# Minibinder design against a class D sortase

Target, a class D sortase from Eubacteriales: MSSSKSTLQEEIALQLAAALDTARIARDTPAETPLPEPTSISLSEISVPAHGEKFGTISSARLGLNLSLIYGDTNAILKQGAGMYEGSKLPGSAGQTIICAHNTAKYFGPLEHAEIGDILHIQTSYAEYDYEIAETKVASMYDTSTYDLNTTEETLILYTCYPFYGAPGKKDRLFIYAKRIAGPSLMS

Starting binder, 66 residues: QRYFFSNETEEFAELLRRLLRSGAGEEALDNLYNQFFRDDDDDDDDDNGYESEELFFRLIHLFFNQ

Predicted complex (target, then binder):
Amino acid sequence: MSSSKSTLQEEIALQLAAALDTARIARDTPAETPLPEPTSISLSEISVPAHGEKFGTISSARLGLNLSLIYGDTNAILKQGAGMYEGSKLPGSAGQTIICAHNTAKYFGPLEHAEIGDILHIQTSYAEYDYEIAETKVASMYDTSTYDLNTTEETLILYTCYPFYGAPGKKDRLFIYAKRIAGPSLMS
Amino acid sequence: QRYFFSNETEEFAELLRRLLRSGAGEEALDNLYNQFFRDDDDDDDDDNGYESEELFFRLIHLFFNQ
């Protein structure tokens, strides 16, 4: 075993950062020529958020959810609001948008009461979106089927620690899967 | 996308890849997690830090999707 667990964790974090950079490069793959859409926006026409930049809000009136949406999901970022996994796609894009936050009342605790059909509103610096929850599930952090960075199927994924109460070190997550029902496609 | 590690981290990466290829259950992955991350709470000394559970969660997906 390594004599320095912080060294191992640092190297793993560097490998994760390298993977995130590769995912950003892959997102710049030229898109097929789209059919004309009355409500689409070109990715080249927006300013992609920087790491740690608040670029919107995520809310639900029914759930009492209202959080800053920040680009990145490090511990420092999650102290400020909901964080978007940088390896995932911006709202409106083909592929998965993955957002997480702590599971307490200030953050994603209200998701405890999320139901299929609930509406999530995401305001971004470039557009506003509504998503309808289509699935909720609890899965272990070891479950490799909970998201897929290689899919082109658009899905909003929210997740947080589960259960909502009890000792720290929780290994389960609540996942919320939602589909865009309003707002423009973000085309690359 | 395949990533390469230093010598000690390469041992961890090799073990994780073998477990994932074999379809290992949660107990085996939990044992690997505890072997390399046990006794650490997430050490948040900088802005890029992650809790240990989240780092392992990300790694599992990263390696599975390679």

Every structure and every verdict on binding here comes from computation, not experiment.

Round 1. Changing aspartate 30 to glutamate and aspartate 46 to glutamate gave a variant that scored below the starting design, which remained the incumbent. Asp30, in binder helix 2, had packed and hydrogen-bonded with target Tyr142 and formed a salt bridge with target Lys171. Asp46, in a loop, had no consistent partner. The variant could not be placed reliably on the target. A longer side chain at 30 may have disturbed the fit, but the two effects could not be separated.

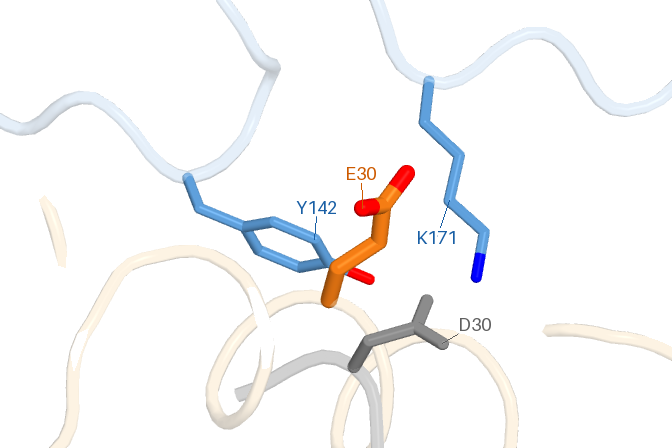
Aspartate 30 to glutamate, overlaid on the earlier pose by target Tyr142 and Lys171, with the old side chain gray, the new one orange and target residues blue. Dashes in these pictures mark polar contacts in a single prediction; some don't hold up in repeat predictions, and the text doesn't count them.

Round 2. Phenylalanine 64 to lysine scored above the incumbent and replaced it. Near the end of binder helix 3, Phe64 had rested against target Thr144. Lysine kept that contact and added a hydrogen bond to the threonine's backbone, suggesting that this spot suits a flexible chain with a polar tip. Elsewhere, binder Phe56 gained contact with target Met141, while binder Arg38 and Arg58 lost hydrogen bonds to target Lys5 and Tyr147, respectively.

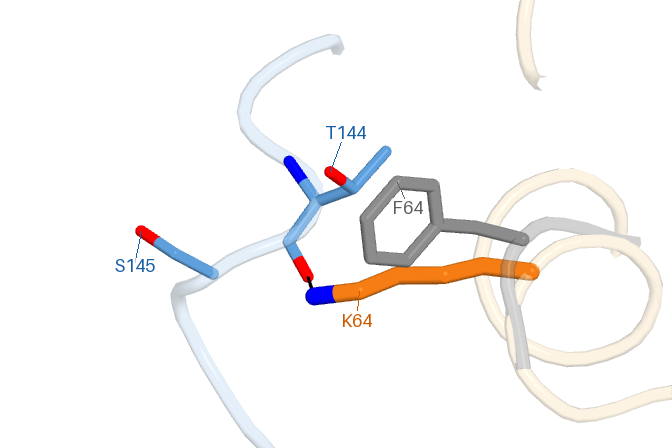
Phenylalanine 64 to lysine, beside target Thr144 and Ser145.

Round 3. With glutamate 51 to arginine and leucine 59 to glutamate, the design was expected to be a much weaker binder. In helix 3, Glu51 had only grazed target Asn75, whereas Leu59 had lain against target Ile12. No dependable binding arrangement emerged. Pressing a carboxylate against a hydrophobic side chain was a plausible cost, though the charge reversal at 51 may also have mattered.

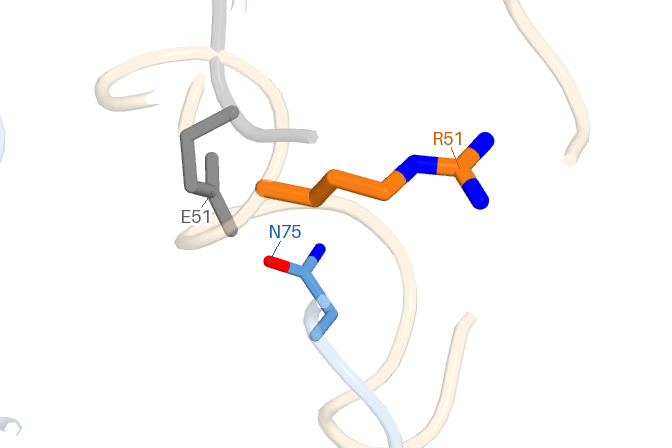
Glutamate 51 to arginine, near target Asn75.

Round 4. Lysine 64 to leucine scored far below the incumbent. The binder's position became uncertain, so no new contacts could be assigned. Leucine's side chain cannot supply the hydrogen bond that lysine had made to the backbone of target Thr144. Phenylalanine had lacked it too, however, so that loss alone did not explain the size of the drop.

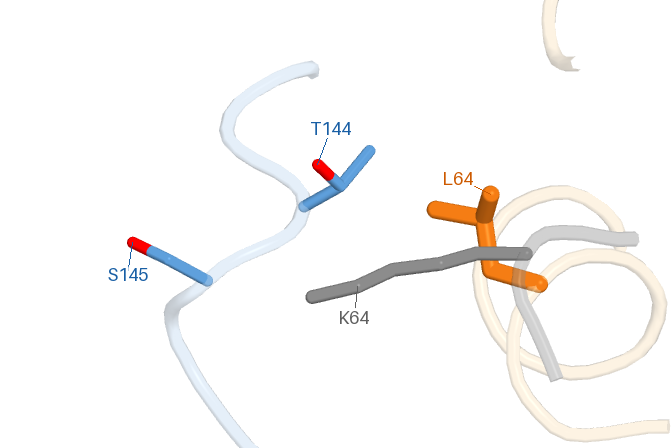
Lysine 64 to leucine, beside target Thr144 and Ser145.

Round 5. Aspartate 39 to glutamine, paired with glutamate 54 to threonine, fell far below the incumbent. The loop residue Asp39 had just brushed target Lys5. Glu54, in helix 3, had held a hydrogen bond to target Tyr159 and a salt bridge to target Arg173. The modelled complex was unreliable. Threonine is short and less comfortable in helices, which made it the likelier cause, although it was not tested alone.

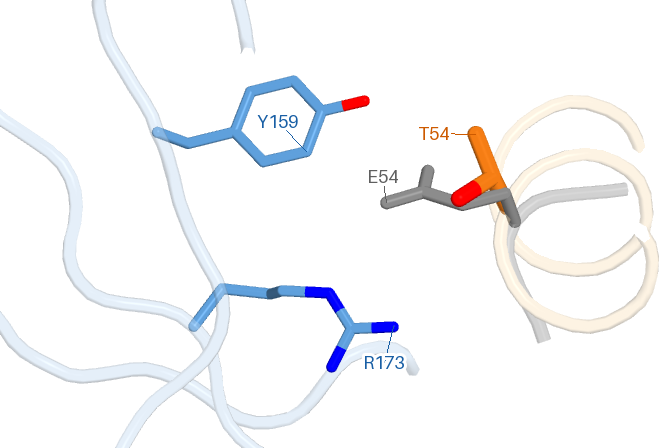
Glutamate 54 to threonine, with target Tyr159 and Arg173.

Round 6. Phenylalanine 56 to arginine was expected to make a far weaker binder. From helix 3, the phenyl ring had covered target Met141 and Tyr142, and the arginine variant found no convincing placement. That largely nonpolar patch probably offered little compensation for pulling a charged group out of water.

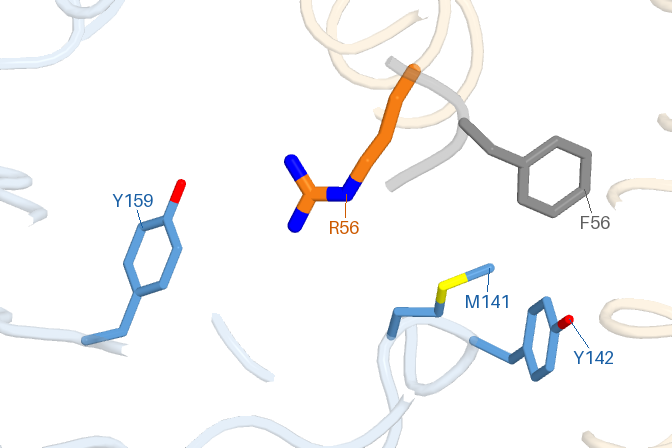
Phenylalanine 56 to arginine, overlaid on the earlier pose by target Met141, Tyr142 and Tyr159.

Round 7. Glycine 49 to isoleucine and arginine 58 to histidine together scored above the incumbent, and both were carried forward. Gly49, in the loop before helix 3, had hydrogen-bonded to target Asn75 through its backbone. Isoleucine instead nestled among target Leu78, Cys100, Ala101 and His102, with a backbone hydrogen bond to the last. Neighboring binder Asp47 left target Ala76 and, along with binder Asn48, also engaged that histidine.

In helix 3, Arg58 had formed a salt bridge with target Asp73 and touched target Tyr85 and Tyr159. His58 hydrogen-bonded to target Asp73, Tyr147 and Tyr159 and lay against target Tyr85 and Tyr147. Either the new hydrophobic anchor or this polar network could have contributed.

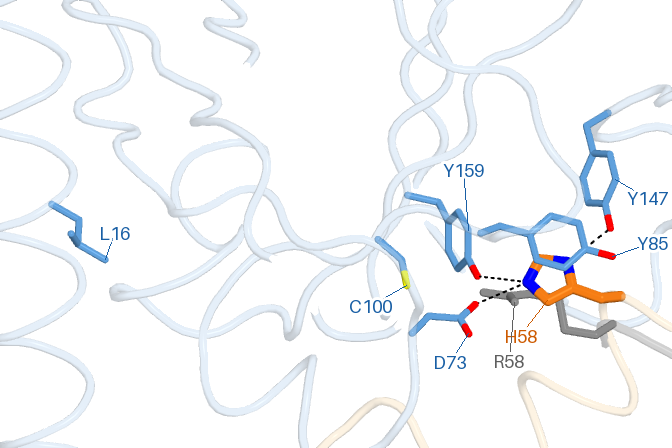
Arginine 58 to histidine, among target Asp73, Tyr85, Tyr147 and Tyr159.

Round 8. A large fall in score followed aspartate 30 to serine. Aspartate had been leaning on target Tyr142 and hydrogen-bonding to it, and the serine variant yielded no trustworthy complex. A shorter, uncharged side chain presumably could not reproduce that interaction.

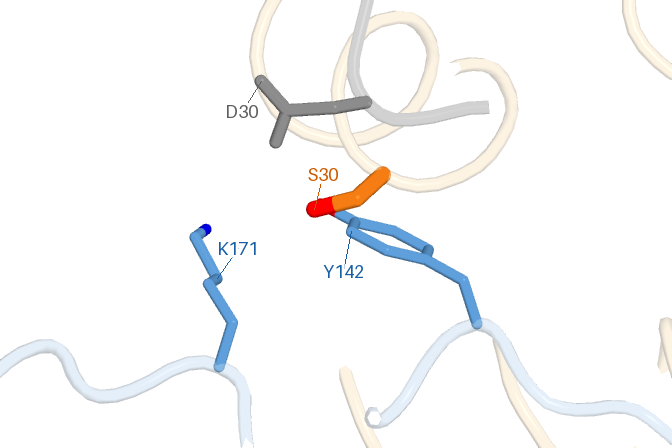
Aspartate 30 to serine, overlaid on the earlier pose by target Tyr142 and Lys171.

Round 9. Combining glutamate 54 to aspartate with histidine 61 to phenylalanine gave what was expected to be a much weaker binder. Glu54 had reached target Tyr159 and Arg173 while sitting close to the like charge of target Asp73. His61, further along helix 3, had touched target Thr144 and Tyr147 and hydrogen-bonded to target Thr146. The variant's placement was unresolved. Aspartate shortens the reach at 54 and phenylalanine removes the polar ring atoms at 61, and either might have been responsible.

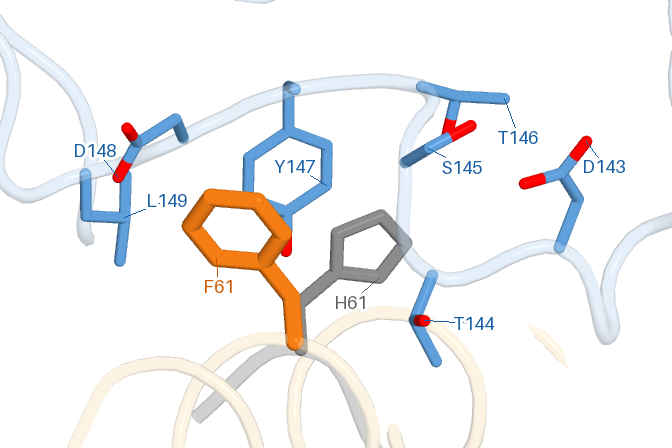
Histidine 61 to phenylalanine, overlaid on the earlier pose by target Thr144, Thr146 and Tyr147.

Round 10. Histidine 58 to asparagine scored below the incumbent. Asparagine kept the contact with target Tyr85 and the hydrogen bond to target Tyr147, but lost the bonds to target Asp73 and Tyr159 and the packing against Tyr147. It appeared too small to span the site. New backbone hydrogen bonds from binder Phe37 and Arg38 did not make up the difference.

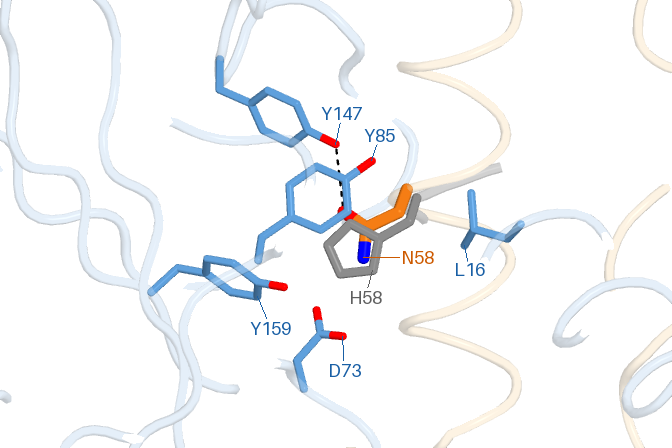
Histidine 58 to asparagine, among target Asp73, Tyr85, Tyr147 and Tyr159.

Round 11. Reverting histidine 58 to arginine was expected to give a weaker binder. Arginine restored the salt bridge to target Asp73 and touched target Leu16, Tyr85 and Tyr159, but no longer engaged target Tyr147. Binder Glu51 and Glu53 also lost some interactions. This isolated one substitution from round 7: with Ile49 present, histidine was preferred, perhaps because its compact ring could meet all three tyrosines and the aspartate at once.

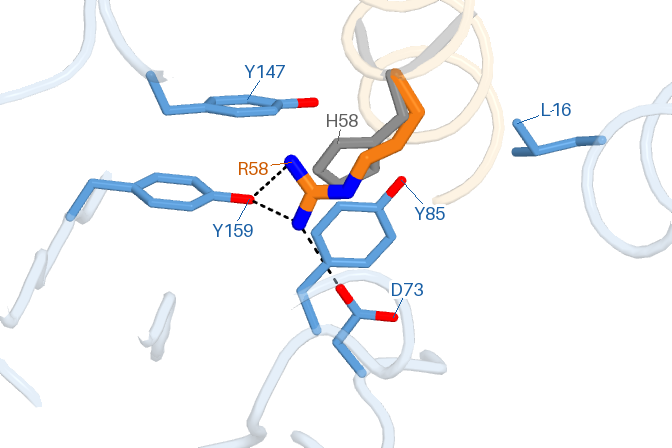
Histidine 58 to arginine, among target Leu16, Asp73, Tyr85, Tyr147 and Tyr159.

Round 12. Isoleucine 49 to phenylalanine scored about level with the incumbent, which was retained. The ring kept isoleucine's packing partners and extended to target Tyr159, Thr160, Cys161 and Arg173. However, the backbone hydrogen bond to target His102 disappeared, as did contacts from binder Glu51 to target Thr74 and Asn75. Fuller occupation of the pocket seemed to be offset by losses around it.

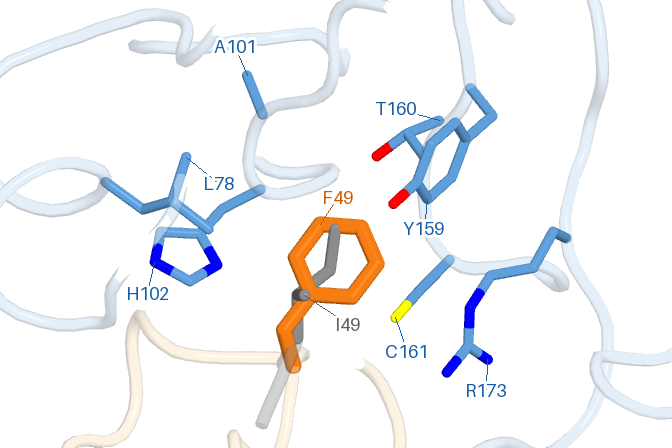
Isoleucine 49 to phenylalanine, surrounded by target Leu78, His102, Tyr159, Cys161 and Arg173.

Round 13. The variant carrying aspartate 30 to tyrosine and asparagine 48 to valine scored far below the incumbent. Asp30 had bonded to target Tyr142, and the loop residue Asn48 had touched target His102 and Cys161 while hydrogen-bonding to target Asn103. No reliable complex was obtained. Tyrosine may have been too bulky and valine lacks the bonding amide, but neither could be singled out.

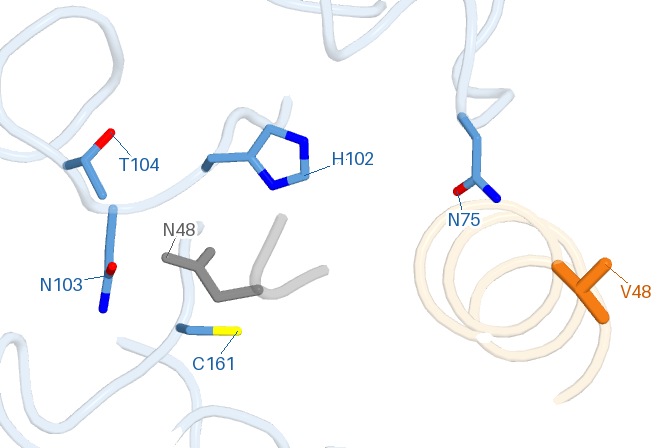
Asparagine 48 to valine, overlaid on the earlier pose by target His102, Asn103 and Cys161.

Round 14. Isoleucine 49 to tryptophan, with isoleucine 60 to leucine, was expected to produce a far weaker binder. Ile49 had occupied the pocket by target Leu78 and His102, and Ile60, in helix 3, had met target Tyr142 and Thr144. The variant had no well-defined position. Tryptophan may have overfilled a pocket that tolerated phenylalanine, though the altered branching at 60 remained a possible cause.

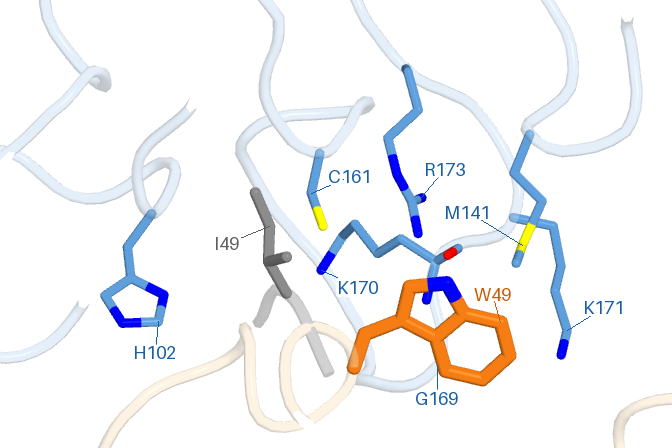
Isoleucine 49 to tryptophan, near target His102, Met141, Cys161 and Arg173.

Round 15. Glutamate 51 to aspartate plus lysine 64 to leucine scored far below the incumbent. Glu51 had by now settled against target Thr74 and Asn75, hydrogen-bonding with the latter, while Lys64 still touched target Thr144. The model left the binding arrangement in doubt. Since leucine at 64 had been very costly alone, this said little about aspartate at 51.

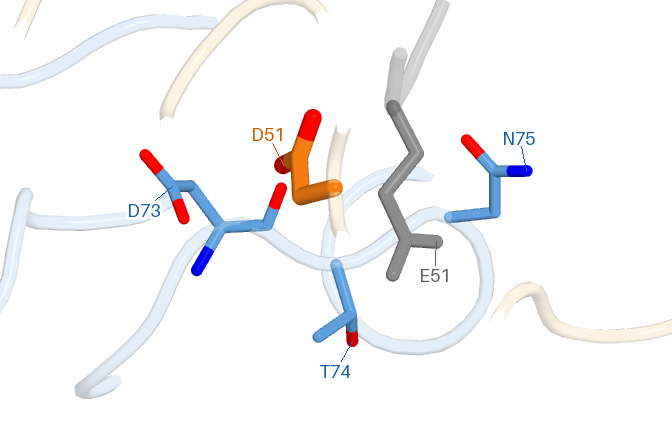
Glutamate 51 to aspartate, overlaid on the earlier pose by target Asp73, Thr74 and Asn75.

Round 16. On its own, glutamate 51 to tryptophan was expected to make a much weaker binder. Glutamate had hydrogen-bonded to the backbone of target Asn75, and the variant could not be positioned with any certainty. A bulky indole probably fitted poorly against this polar stretch of target loop.

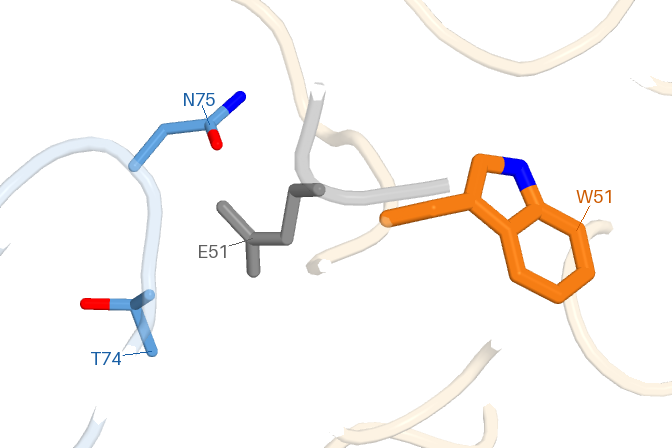
Glutamate 51 to tryptophan, beside target Thr74 and Asn75.

Round 17. Glutamate 54 to glutamine was expected to give a stronger binder and became the incumbent. Glutamine preserved the packing and hydrogen bond with target Tyr159. It gave up the salt bridge to target Arg173, but replaced the like-charge encounter with target Asp73 by a hydrogen bond. Relieving that repulsion at unchanged side-chain length probably outweighed the loss. Binder Asp46 also gained a bond to target Thr104, while binder Glu53 lost its salt bridge to target Lys171.

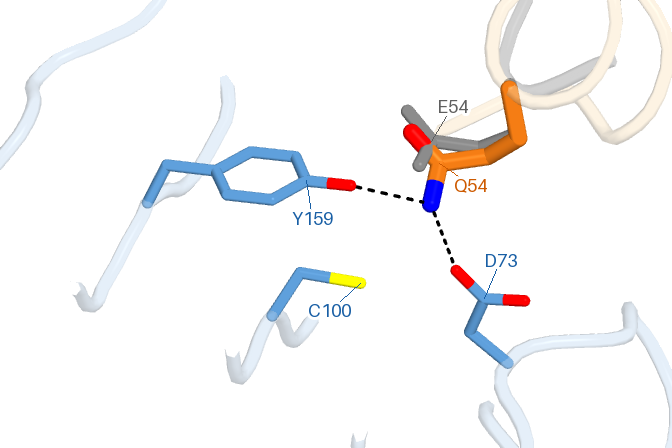
Glutamate 54 to glutamine, with target Asp73, Cys100 and Tyr159.

Round 18. Leucine 19 to methionine and glutamate 53 to glutamine scored above the incumbent, and both were kept. Position 19, in helix 1, had no consistent target contact before or after. In helix 3, Gln53 stayed against target Met141, exchanged a salt bridge with target Arg173 for a hydrogen bond, and added another to the backbone of target Gly169. Binder Tyr33 and Asn34 picked up contacts with target Lys171. The contacts pointed toward position 53, but an indirect effect of methionine could not be excluded.

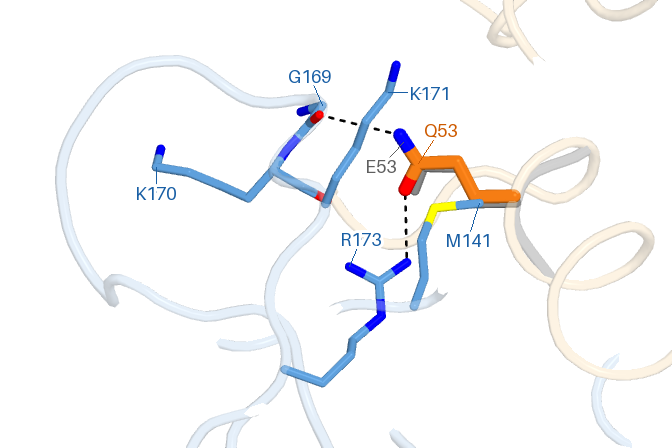
Glutamate 53 to glutamine, among target Met141, Gly169, Lys171 and Arg173.

The best design carried Met19, Ile49, Gln53, Gln54, His58 and Lys64. It scored far above the start, with a confidently modelled interface.

Final sequence: QRYFFSNETEEFAELLRRMLRSGAGEEALDNLYNQFFRDDDDDDDDDNIYESQQLFFHLIHLFKNQ

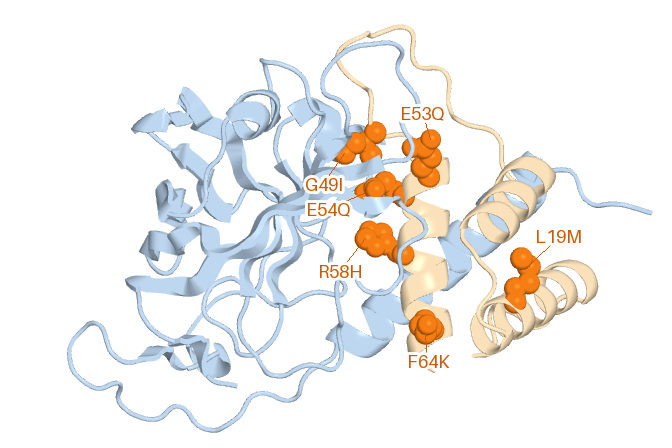
The final complex, with the target pale blue, the binder pale orange and side chains that differ from the start as orange spheres.

For this target, the predictions favored an interface built on binder helix 3, supported by the preceding loop and helix 2. Its nonpolar contacts came from Phe56 on target Met141 and Tyr142, Leu59 on target Ile12, and Phe57, which was never varied, against target Met141, Tyr147, Tyr159 and Phe175. The pocket by target Leu78 and His102 accepted isoleucine or phenylalanine at binder position 49.

At polar sites, the predictions favored well-matched hydrogen-bonding groups, even over salt bridges: histidine at 58 among the target's tyrosines, glutamine at 54 near target Asp73 and, less certainly, glutamine at 53. They also favored keeping Asp30 by target Tyr142, Glu51 by target Asn75 and Lys64 by target Thr144. Single substitutions argued against arginine at 56, serine at 30, tryptophan at 51, leucine at 64, and asparagine or arginine at 58. Paired substitutions gave more tentative warnings against a charge at 59, short side chains at 54, tryptophan at 49, and nonpolar replacements for Asn48 or His61.